# Exploring substitutions in a minibinder for a bacterial SHOCT domain-containing protein

The target was a bacterial SHOCT domain-containing protein: MPSQWETFVDTLIAGGKQIAKDELKILISLSKEDANDFIRSQGEKLERYLDLLAAGQITKEEFELLVKDLKDLTEMRALELQVAAKASAQRLVAGVTKLIIEGLLKLV

The starting minibinder was: SFKKKIRKLIKKLIKLFEEVRKRAKTKAEKKYASLMIKSFKALLKGDKKKARKYYEEAMKLLSEVSEDLLNFALFQLFKLFIEYLEIIIIN

Folding the sequences together gives this model.
């Protein structure tokens, strides 16, 4: 019989992609409402890469390289990018913060 | 391991808000950043109640944070959110 530790780890692995997909859809929805094309496009790319990984069309290593490109582009563009309205920036900061905090609270 | 990667991510979030605090120009902005730092430090200690309390207090100050600082925080948070998702997808 698998140990409780092995069962716990297996559950996280099995559920992690769906959790990530659900959180990505929330992020994309927030971005569409606030008209932030950069965040939306990066979220849609990440969703596409996740679908490719789940379908076995790319490896974990290829997925990691694609995600690195998204992170690097975000870092490079961070000082040039602005959300058009302060209220939109507030909602996006609150939304992304909530996604991170609520996710971490489940994991720790 | 997965837990080690999550702890490293939380440390990156702390460093982000230390930079936000450095860039802050008003008392409200500094308090916002300080509360976020306290929230993530509480997460490192496993104190979920304090982590949520500090986060909720920080969110009440968000309307007093400048647009420039909000945009800086947003894109750094977005980058770390991508990293968080990668950890849960790959693990």
């Amino acid at each position: 019989m698998p140990s409780q530790w092995e069962t716990f780890v297996d559950t996280l692995i099995a559920g992690g992609k769906q959790i990530a997909k659900d959180e990505l859809k929330i992020l994309i929805s927030l971005s569409k409402e606030d008209a932030n094309d950069f965040i939306r496009s990066q979220g849609e790319k990440l969703e596409r890469y996740l679908d490719l990984l789940a379908a076995g069309q790319i490896t974990k290593e290829e997925f990691e390289l694609l995600v690195k490109d998204l992170k690097d582009l975000t870092e490079m563009r961070a000082l040039e990018l602005q959300v058009a309205a302060k209220a939109s920036a507030q909602r996006l900061v609150a939304g992304v913060t909530k996604l991170i905090i609520e996710g971490l609270l489940k994991l720790v | 391991s997965f837990k080690k990667k999550i702890r490293k991510l939380i440390k990156k979030l702390i460093k982000l808000f230390e930079e936000v605090r450095k860039r802050a120009k008003t008392k409200a902005e500094k308090k916002y950043a300080s509360l976020m730092i306290k929230s993530f430090k509480a997460l490192l200690k496993g104190d979920k109640k304090k982590a949520r309390k500090y986060y909720e207090e920080a969110m009440k100050l968000l309307s007093e944070v400048s647009e420039d600082l909000l945009n800086f925080a947003l894109f750094q948070l977005f980058k770390l959110f991508i990293e968080y998702l990668e950890i849960i997808i790959i693990n």

All structures and binding effects described here were predicted by a model, and none is an experimental finding.

## Glutamine in place of Ile6, arginine in place of Phe78

In the starting design, which served as the first template, binder Ile6 touched target Leu104 and Leu107, while binder Phe78 lay against target Leu27, Ile39 and Gln42. With glutamine and arginine in their places, predicted affinity decreased.

Gln6 kept only target Leu107, and Arg78 merely grazed its neighbors. Polar side chains probably suited these largely hydrophobic patches poorly, though their separate effects were unknown. Neither substitution was kept.

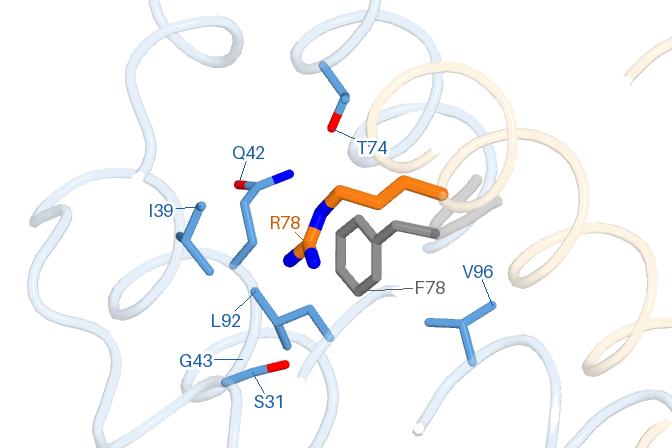
Arginine (orange) in place of binder Phe78 (gray), with target residues including Ile39, Gln42 and Leu92 in blue. Only one of the repeated predictions is pictured each time, with dashes for its possible hydrogen bonds; the text follows the consensus of the predictions, so the two can differ.

## Tyrosine in place of Leu13, arginine in place of Leu85

Leu13, in the binder's first helix, contacted target Ile100, and Leu85, in its fourth, met target Ala20, Glu23 and Leu24. The candidate carrying tyrosine and arginine was less likely to bind, by the model, and was dropped.

Tyr13 still touched target Ile100. Arg85 formed a salt bridge with target Glu23 and reached Leu46, but lost Leu24. The ion pair may not have repaid the cost of putting a charge among hydrophobic residues, although tyrosine could also have contributed.

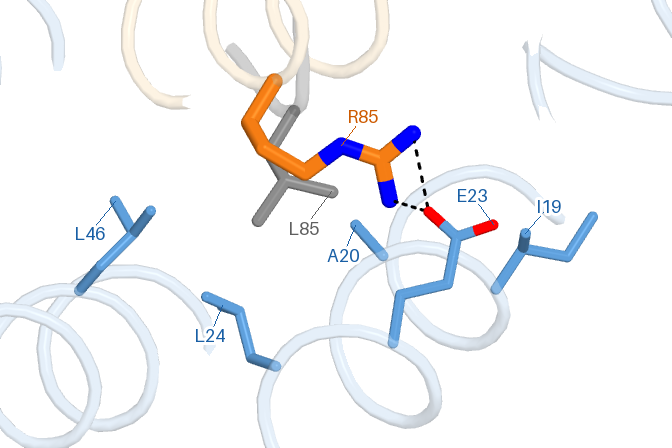
Arginine in place of binder Leu85, near target Ala20, Glu23, Leu24 and Leu46.

## Glutamate in place of Ser63, proline in place of Leu77

The backbone of binder Ser63 hydrogen-bonded to target Lys86, and binder Leu77 brushed target Val93, Val96, Thr97 and Ile100. When they became glutamate and proline, the modelled interaction got weaker, so the template stood.

Glu63 lost the hydrogen bond, and Pro77 only skimmed target Ile100. Proline lacks the backbone hydrogen that helices rely on, so it may have disturbed the binder's fourth helix, which supplied much of the interface. Its effect was not isolated.

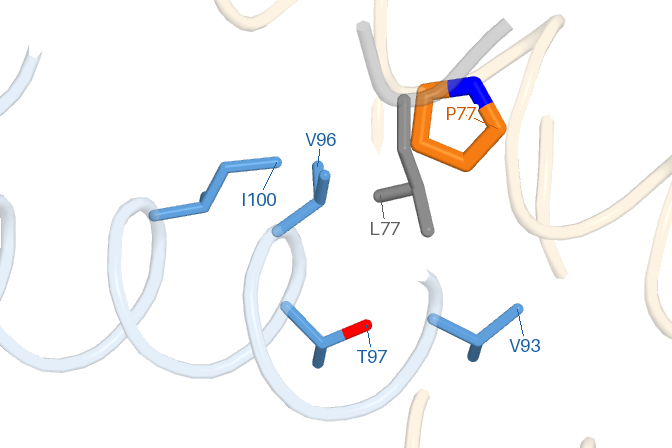
Proline in place of binder Leu77, with target Val93, Val96, Thr97 and Ile100.

## Phenylalanine in place of Leu70, arginine in place of Ile82

Both substitutions fell in the binder's fourth helix, where Leu70 touched target Lys86, Ala89, Gln90 and Val93, and Ile82 touched target Leu46 and Lys71. Predicted affinity decreased sharply, and the pair was discarded.

The model could not place this candidate reliably on the target, leaving no contacts to interpret. Either the added bulk or the added charge might have been responsible.

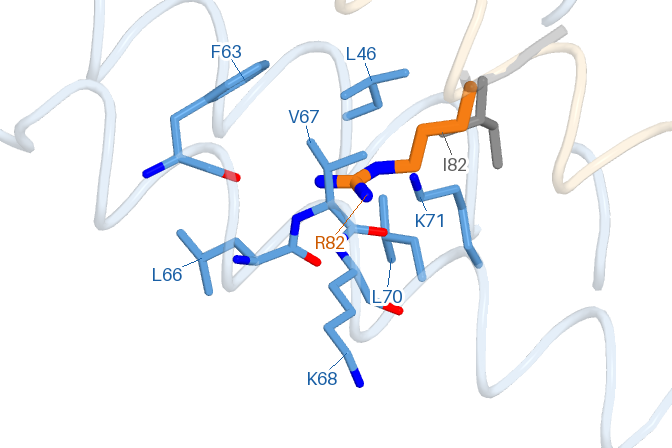
Arginine in place of binder Ile82, overlaid on the template's pose beside target Leu46, Val67 and Lys71.

## Methionine in place of Glu86

Binder Glu86 touched target Val67 and formed a salt bridge with target Lys71, but also lay near the target's negatively charged Glu64. Methionine left predicted affinity about the same and was not adopted.

Met86 rested against target Glu64 and Val67. Removing the charge eliminated both an attraction and a repulsion, which may have roughly cancelled.

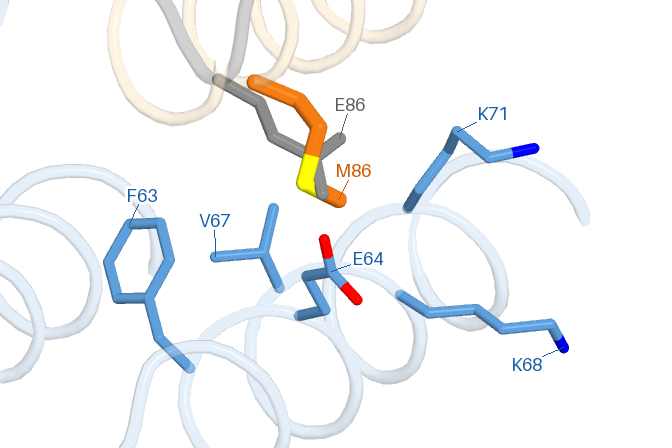
Methionine in place of binder Glu86, near target Glu64, Val67 and Lys71.

## Arginine in place of Leu77

Binder Leu77 made only light contact with target Val93, Val96, Thr97 and Ile100. Arginine here was predicted to diminish binding greatly, so leucine stayed.

Arg77 hydrogen-bonded to target Thr97, but its surroundings were otherwise mostly hydrophobic. The bond probably could not compensate for stripping water from a charged group. Even a lightly touching position can be selective about chemistry.

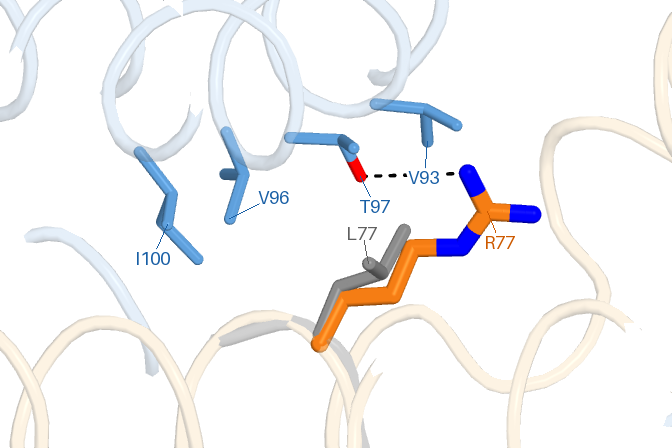
Arginine in place of binder Leu77, with target Val93, Val96, Thr97 and Ile100.

## Phenylalanine in place of Leu70

This time phenylalanine alone replaced binder Leu70, the neighbor of target Lys86, Ala89, Gln90 and Val93. The modelled interaction was essentially unchanged, and the template was retained.

The ring kept those contacts except for target Lys86. Since it was tolerated alone, the earlier sharp decline probably came from binder Arg82 or from the combination.

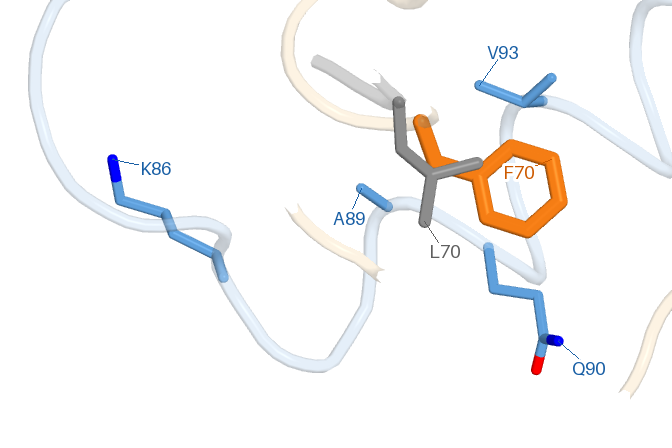
Phenylalanine in place of binder Leu70, beside target Lys86, Ala89, Gln90 and Val93.

## Proline in place of Tyr55

Tyr55, in the binder's third helix, lay across target Thr97, Lys98 and Ile101. Proline was expected neither to help nor to hurt, and it was not carried forward.

Pro55 retained only target Ile101, and binder Lys48 lost its hydrogen bonds to the target backbone. New contacts elsewhere, such as binder Phe40 with target Ile100, may have compensated, but the contacts did not fully explain this tolerance.

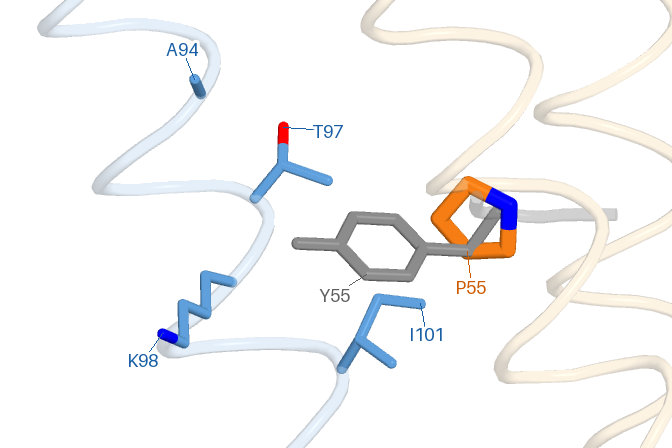
Proline in place of binder Tyr55, near target Thr97, Lys98 and Ile101.

## Tyrosine in place of Arg52, threonine in place of Ile90

Binder Arg52 formed a salt bridge with target Glu102, while binder Ile90 touched target Lys60, Phe63 and Glu64. With tyrosine and threonine, the candidate was about as likely to bind, by the model, and neither was kept.

Tyr52 traded the salt bridge for contact with target Leu105. Thr90 still touched target Lys60 and Phe63, and its backbone hydrogen-bonded to that lysine. Gains and losses plausibly balanced.

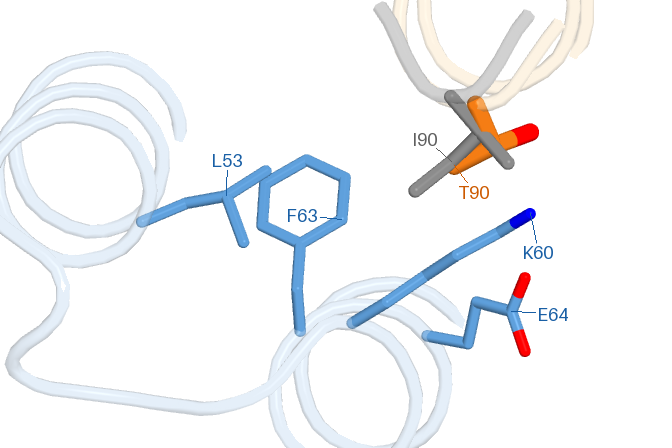
Threonine in place of binder Ile90, with target Lys60, Phe63 and Glu64.

## Tryptophan in place of Leu13

Binder Leu13, which touched target Ile100, gave way to the much larger tryptophan. Predicted affinity held roughly steady, and the template remained.

Trp13 reached both target Ile100 and Leu104, but binder Ile6 lost its own contact with that leucine. The ring may have redistributed the packing without adding much.

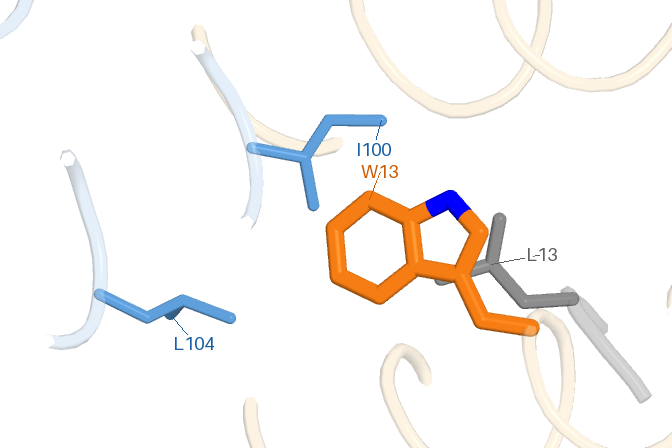
Tryptophan in place of binder Leu13, beside target Ile100 and Leu104.

## Methionine in place of Ile10

Ile10, in the binder's first helix, rested on target Leu104. Methionine made no appreciable difference to predicted binding and was set aside.

Met10 touched the same residue, and no other contacts changed. Either hydrophobic side chain seemed able to do the job.

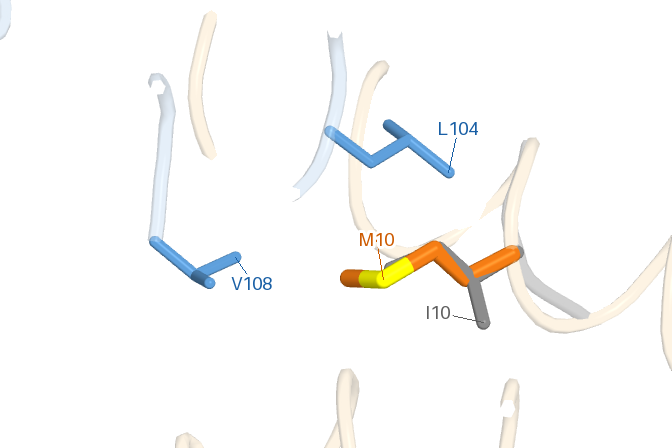
Methionine in place of binder Ile10, near target Leu104 and Val108.

## Phenylalanine in place of Leu13, glutamine in place of Glu67

Binder Leu13 touched target Ile100, and binder Glu67, near the start of the fourth helix, leaned on target Lys86. Together, phenylalanine and glutamine were predicted to boost binding, and this candidate became the template.

Phe13 kept the contact with target Ile100, which binder Phe40 and Leu77 now also pressed against. Gln67 stayed beside target Lys86 and hydrogen-bonded to the backbone of target Val83 and Ala84. Unlike glutamate, glutamine can donate hydrogen bonds to backbone carbonyls. That offered one plausible explanation and tighter packing another, but neither substitution was tested alone.

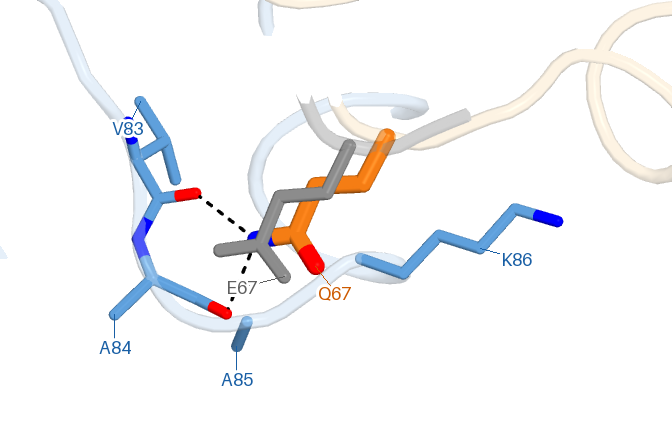
Glutamine in place of binder Glu67, with target Val83, Ala84, Ala85 and Lys86.

## Lysine in place of Leu74, glutamate in place of Lys79

Binder Leu74 nestled among target Ile39, Leu92 and Val93, and binder Lys79 formed a salt bridge with target Glu75. With lysine and glutamate installed, the modelled interaction got much weaker. Both were rejected.

Lys74 found a salt bridge with target Asp34 but brought charge into a hydrophobic patch. Glu79 faced target Glu75, turning an attraction into a likely repulsion. Either or both could have driven the decline.

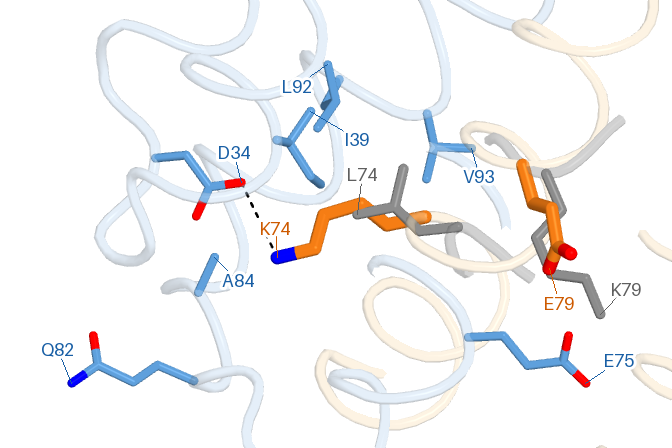
Lysine in place of binder Leu74 and glutamate in place of binder Lys79, with target Asp34, Ile39, Glu75, Leu92 and Val93.

## Arginine in place of Leu70, methionine in place of Leu77

In this template, binder Leu70 contacted target Lys86, Ala89, Gln90 and Val93, while binder Leu77 contacted target Ile100. Arginine and methionine left predicted affinity about where it was, so neither was adopted.

Arg70 kept only target Gln90, whereas Met77 touched both target Thr97 and Ile100. Methionine preserved the hydrophobic character of position 77, and its extra reach may have offset losses around position 70.

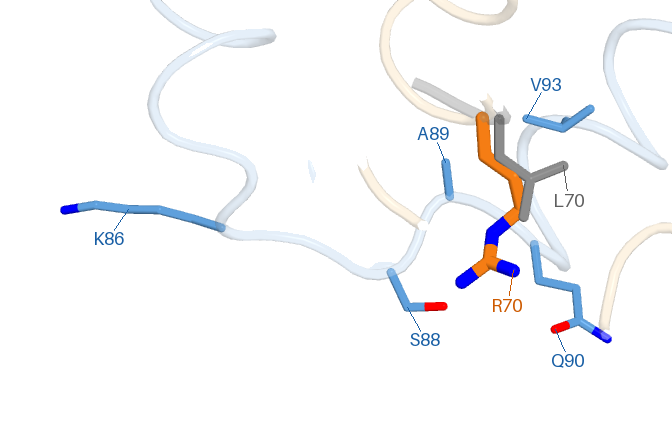
Arginine in place of binder Leu70, near target Lys86, Ala89, Gln90 and Val93.

## Leucine in place of Ile6, tyrosine in place of Ile82

Binder Ile6 now touched target Leu107, and binder Ile82 touched target Lys71. With leucine and tyrosine, predicted affinity increased, and both substitutions entered the template.

Leu6 kept the same partner. Tyr82 lay against target Val67, Leu70 and Lys71 and hydrogen-bonded to target Gln42. A ring tipped with a hydroxyl can cover nonpolar surface and reach a polar partner without the charge that arginine had brought here. The contacts suggested tyrosine as a contributor, but no candidate separated the pair.

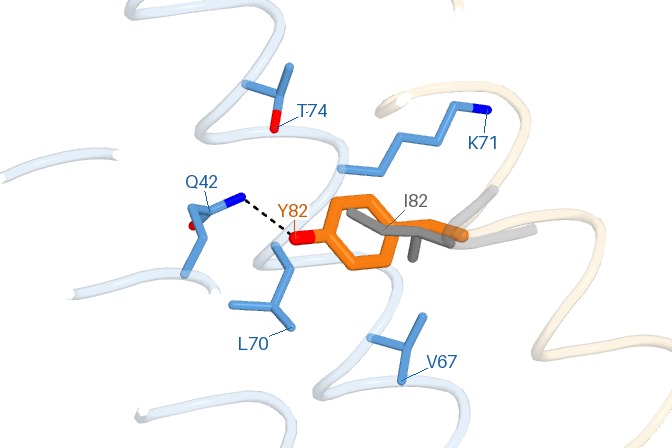
Tyrosine in place of binder Ile82, with target Gln42, Val67, Leu70 and Lys71.

## Phenylalanine in place of Leu62

Leu62, in the binder's third helix, rested against target Val93 and Ala94. With phenylalanine there, the candidate was more likely to bind, by the model, and it became the template.

Phe62 held both contacts and extended to target Gln90. Because the substitution came alone, the gain belonged to it, probably because the broader ring covered more of the target helix.

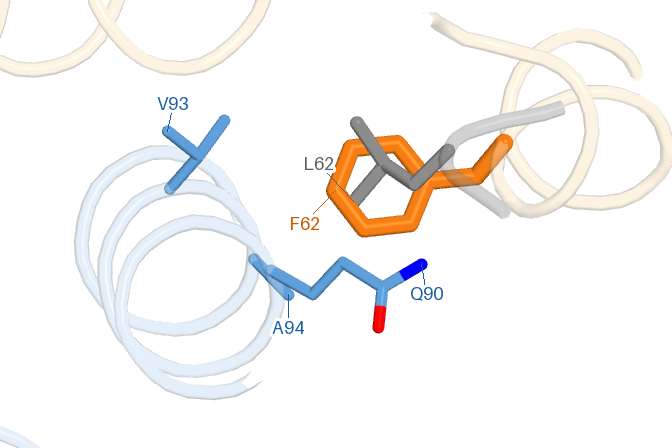
Phenylalanine in place of binder Leu62, beside target Gln90, Val93 and Ala94.

## The substitutions together

That candidate was the best overall. It carried leucine in place of Ile6, phenylalanine in place of both Leu13 and Leu62, glutamine in place of Glu67 and tyrosine in place of Ile82. Its predicted affinity was far higher than the starting design's, and its interface was modelled with confidence.

Its sequence was: SFKKKLRKLIKKFIKLFEEVRKRAKTKAEKKYASLMIKSFKALLKGDKKKARKYYEEAMKLFSEVSQDLLNFALFQLFKLFYEYLEIIIIN

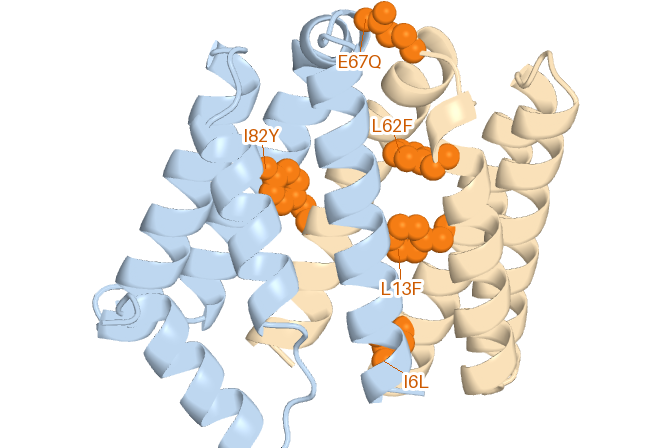
The final complex, with the target in pale blue, the binder in pale orange and the substituted side chains as orange spheres.

## What this target wants from a binder

The predictions favored a long hydrophobic face, carried mainly by the binder's fourth helix. There, Leu74, Leu77 and Phe78 covered the patch around target Leu92, Val93 and Val96, while binder Phe81 and Leu85 met target Leu24 and Leu46. Binder Leu6, Ile10, Phe13, Phe40 and Leu43 covered the stretch from target Ile100 to Leu107.

The model favored phenylalanine at binder position 62. As parts of paired substitutions, it also favored neutral hydrogen-bonding side chains: glutamine at 67, facing the target's loop backbone, and tyrosine at 82, reaching target Gln42. A positive charge at binder position 79 complemented target Glu75. Binder positions 10, 52, 55, 70, 86 and 90 accepted replacements with little predicted change.

The clearest thing to avoid was arginine at binder position 77. Paired substitutions argued less directly against positive charges at 74, 78, 82 and 85, glutamine at 6, glutamate at 63 or 79, and proline at 77. In these predictions, a new salt bridge or hydrogen bond did not rescue candidates that put charge into the hydrophobic heart of the interface.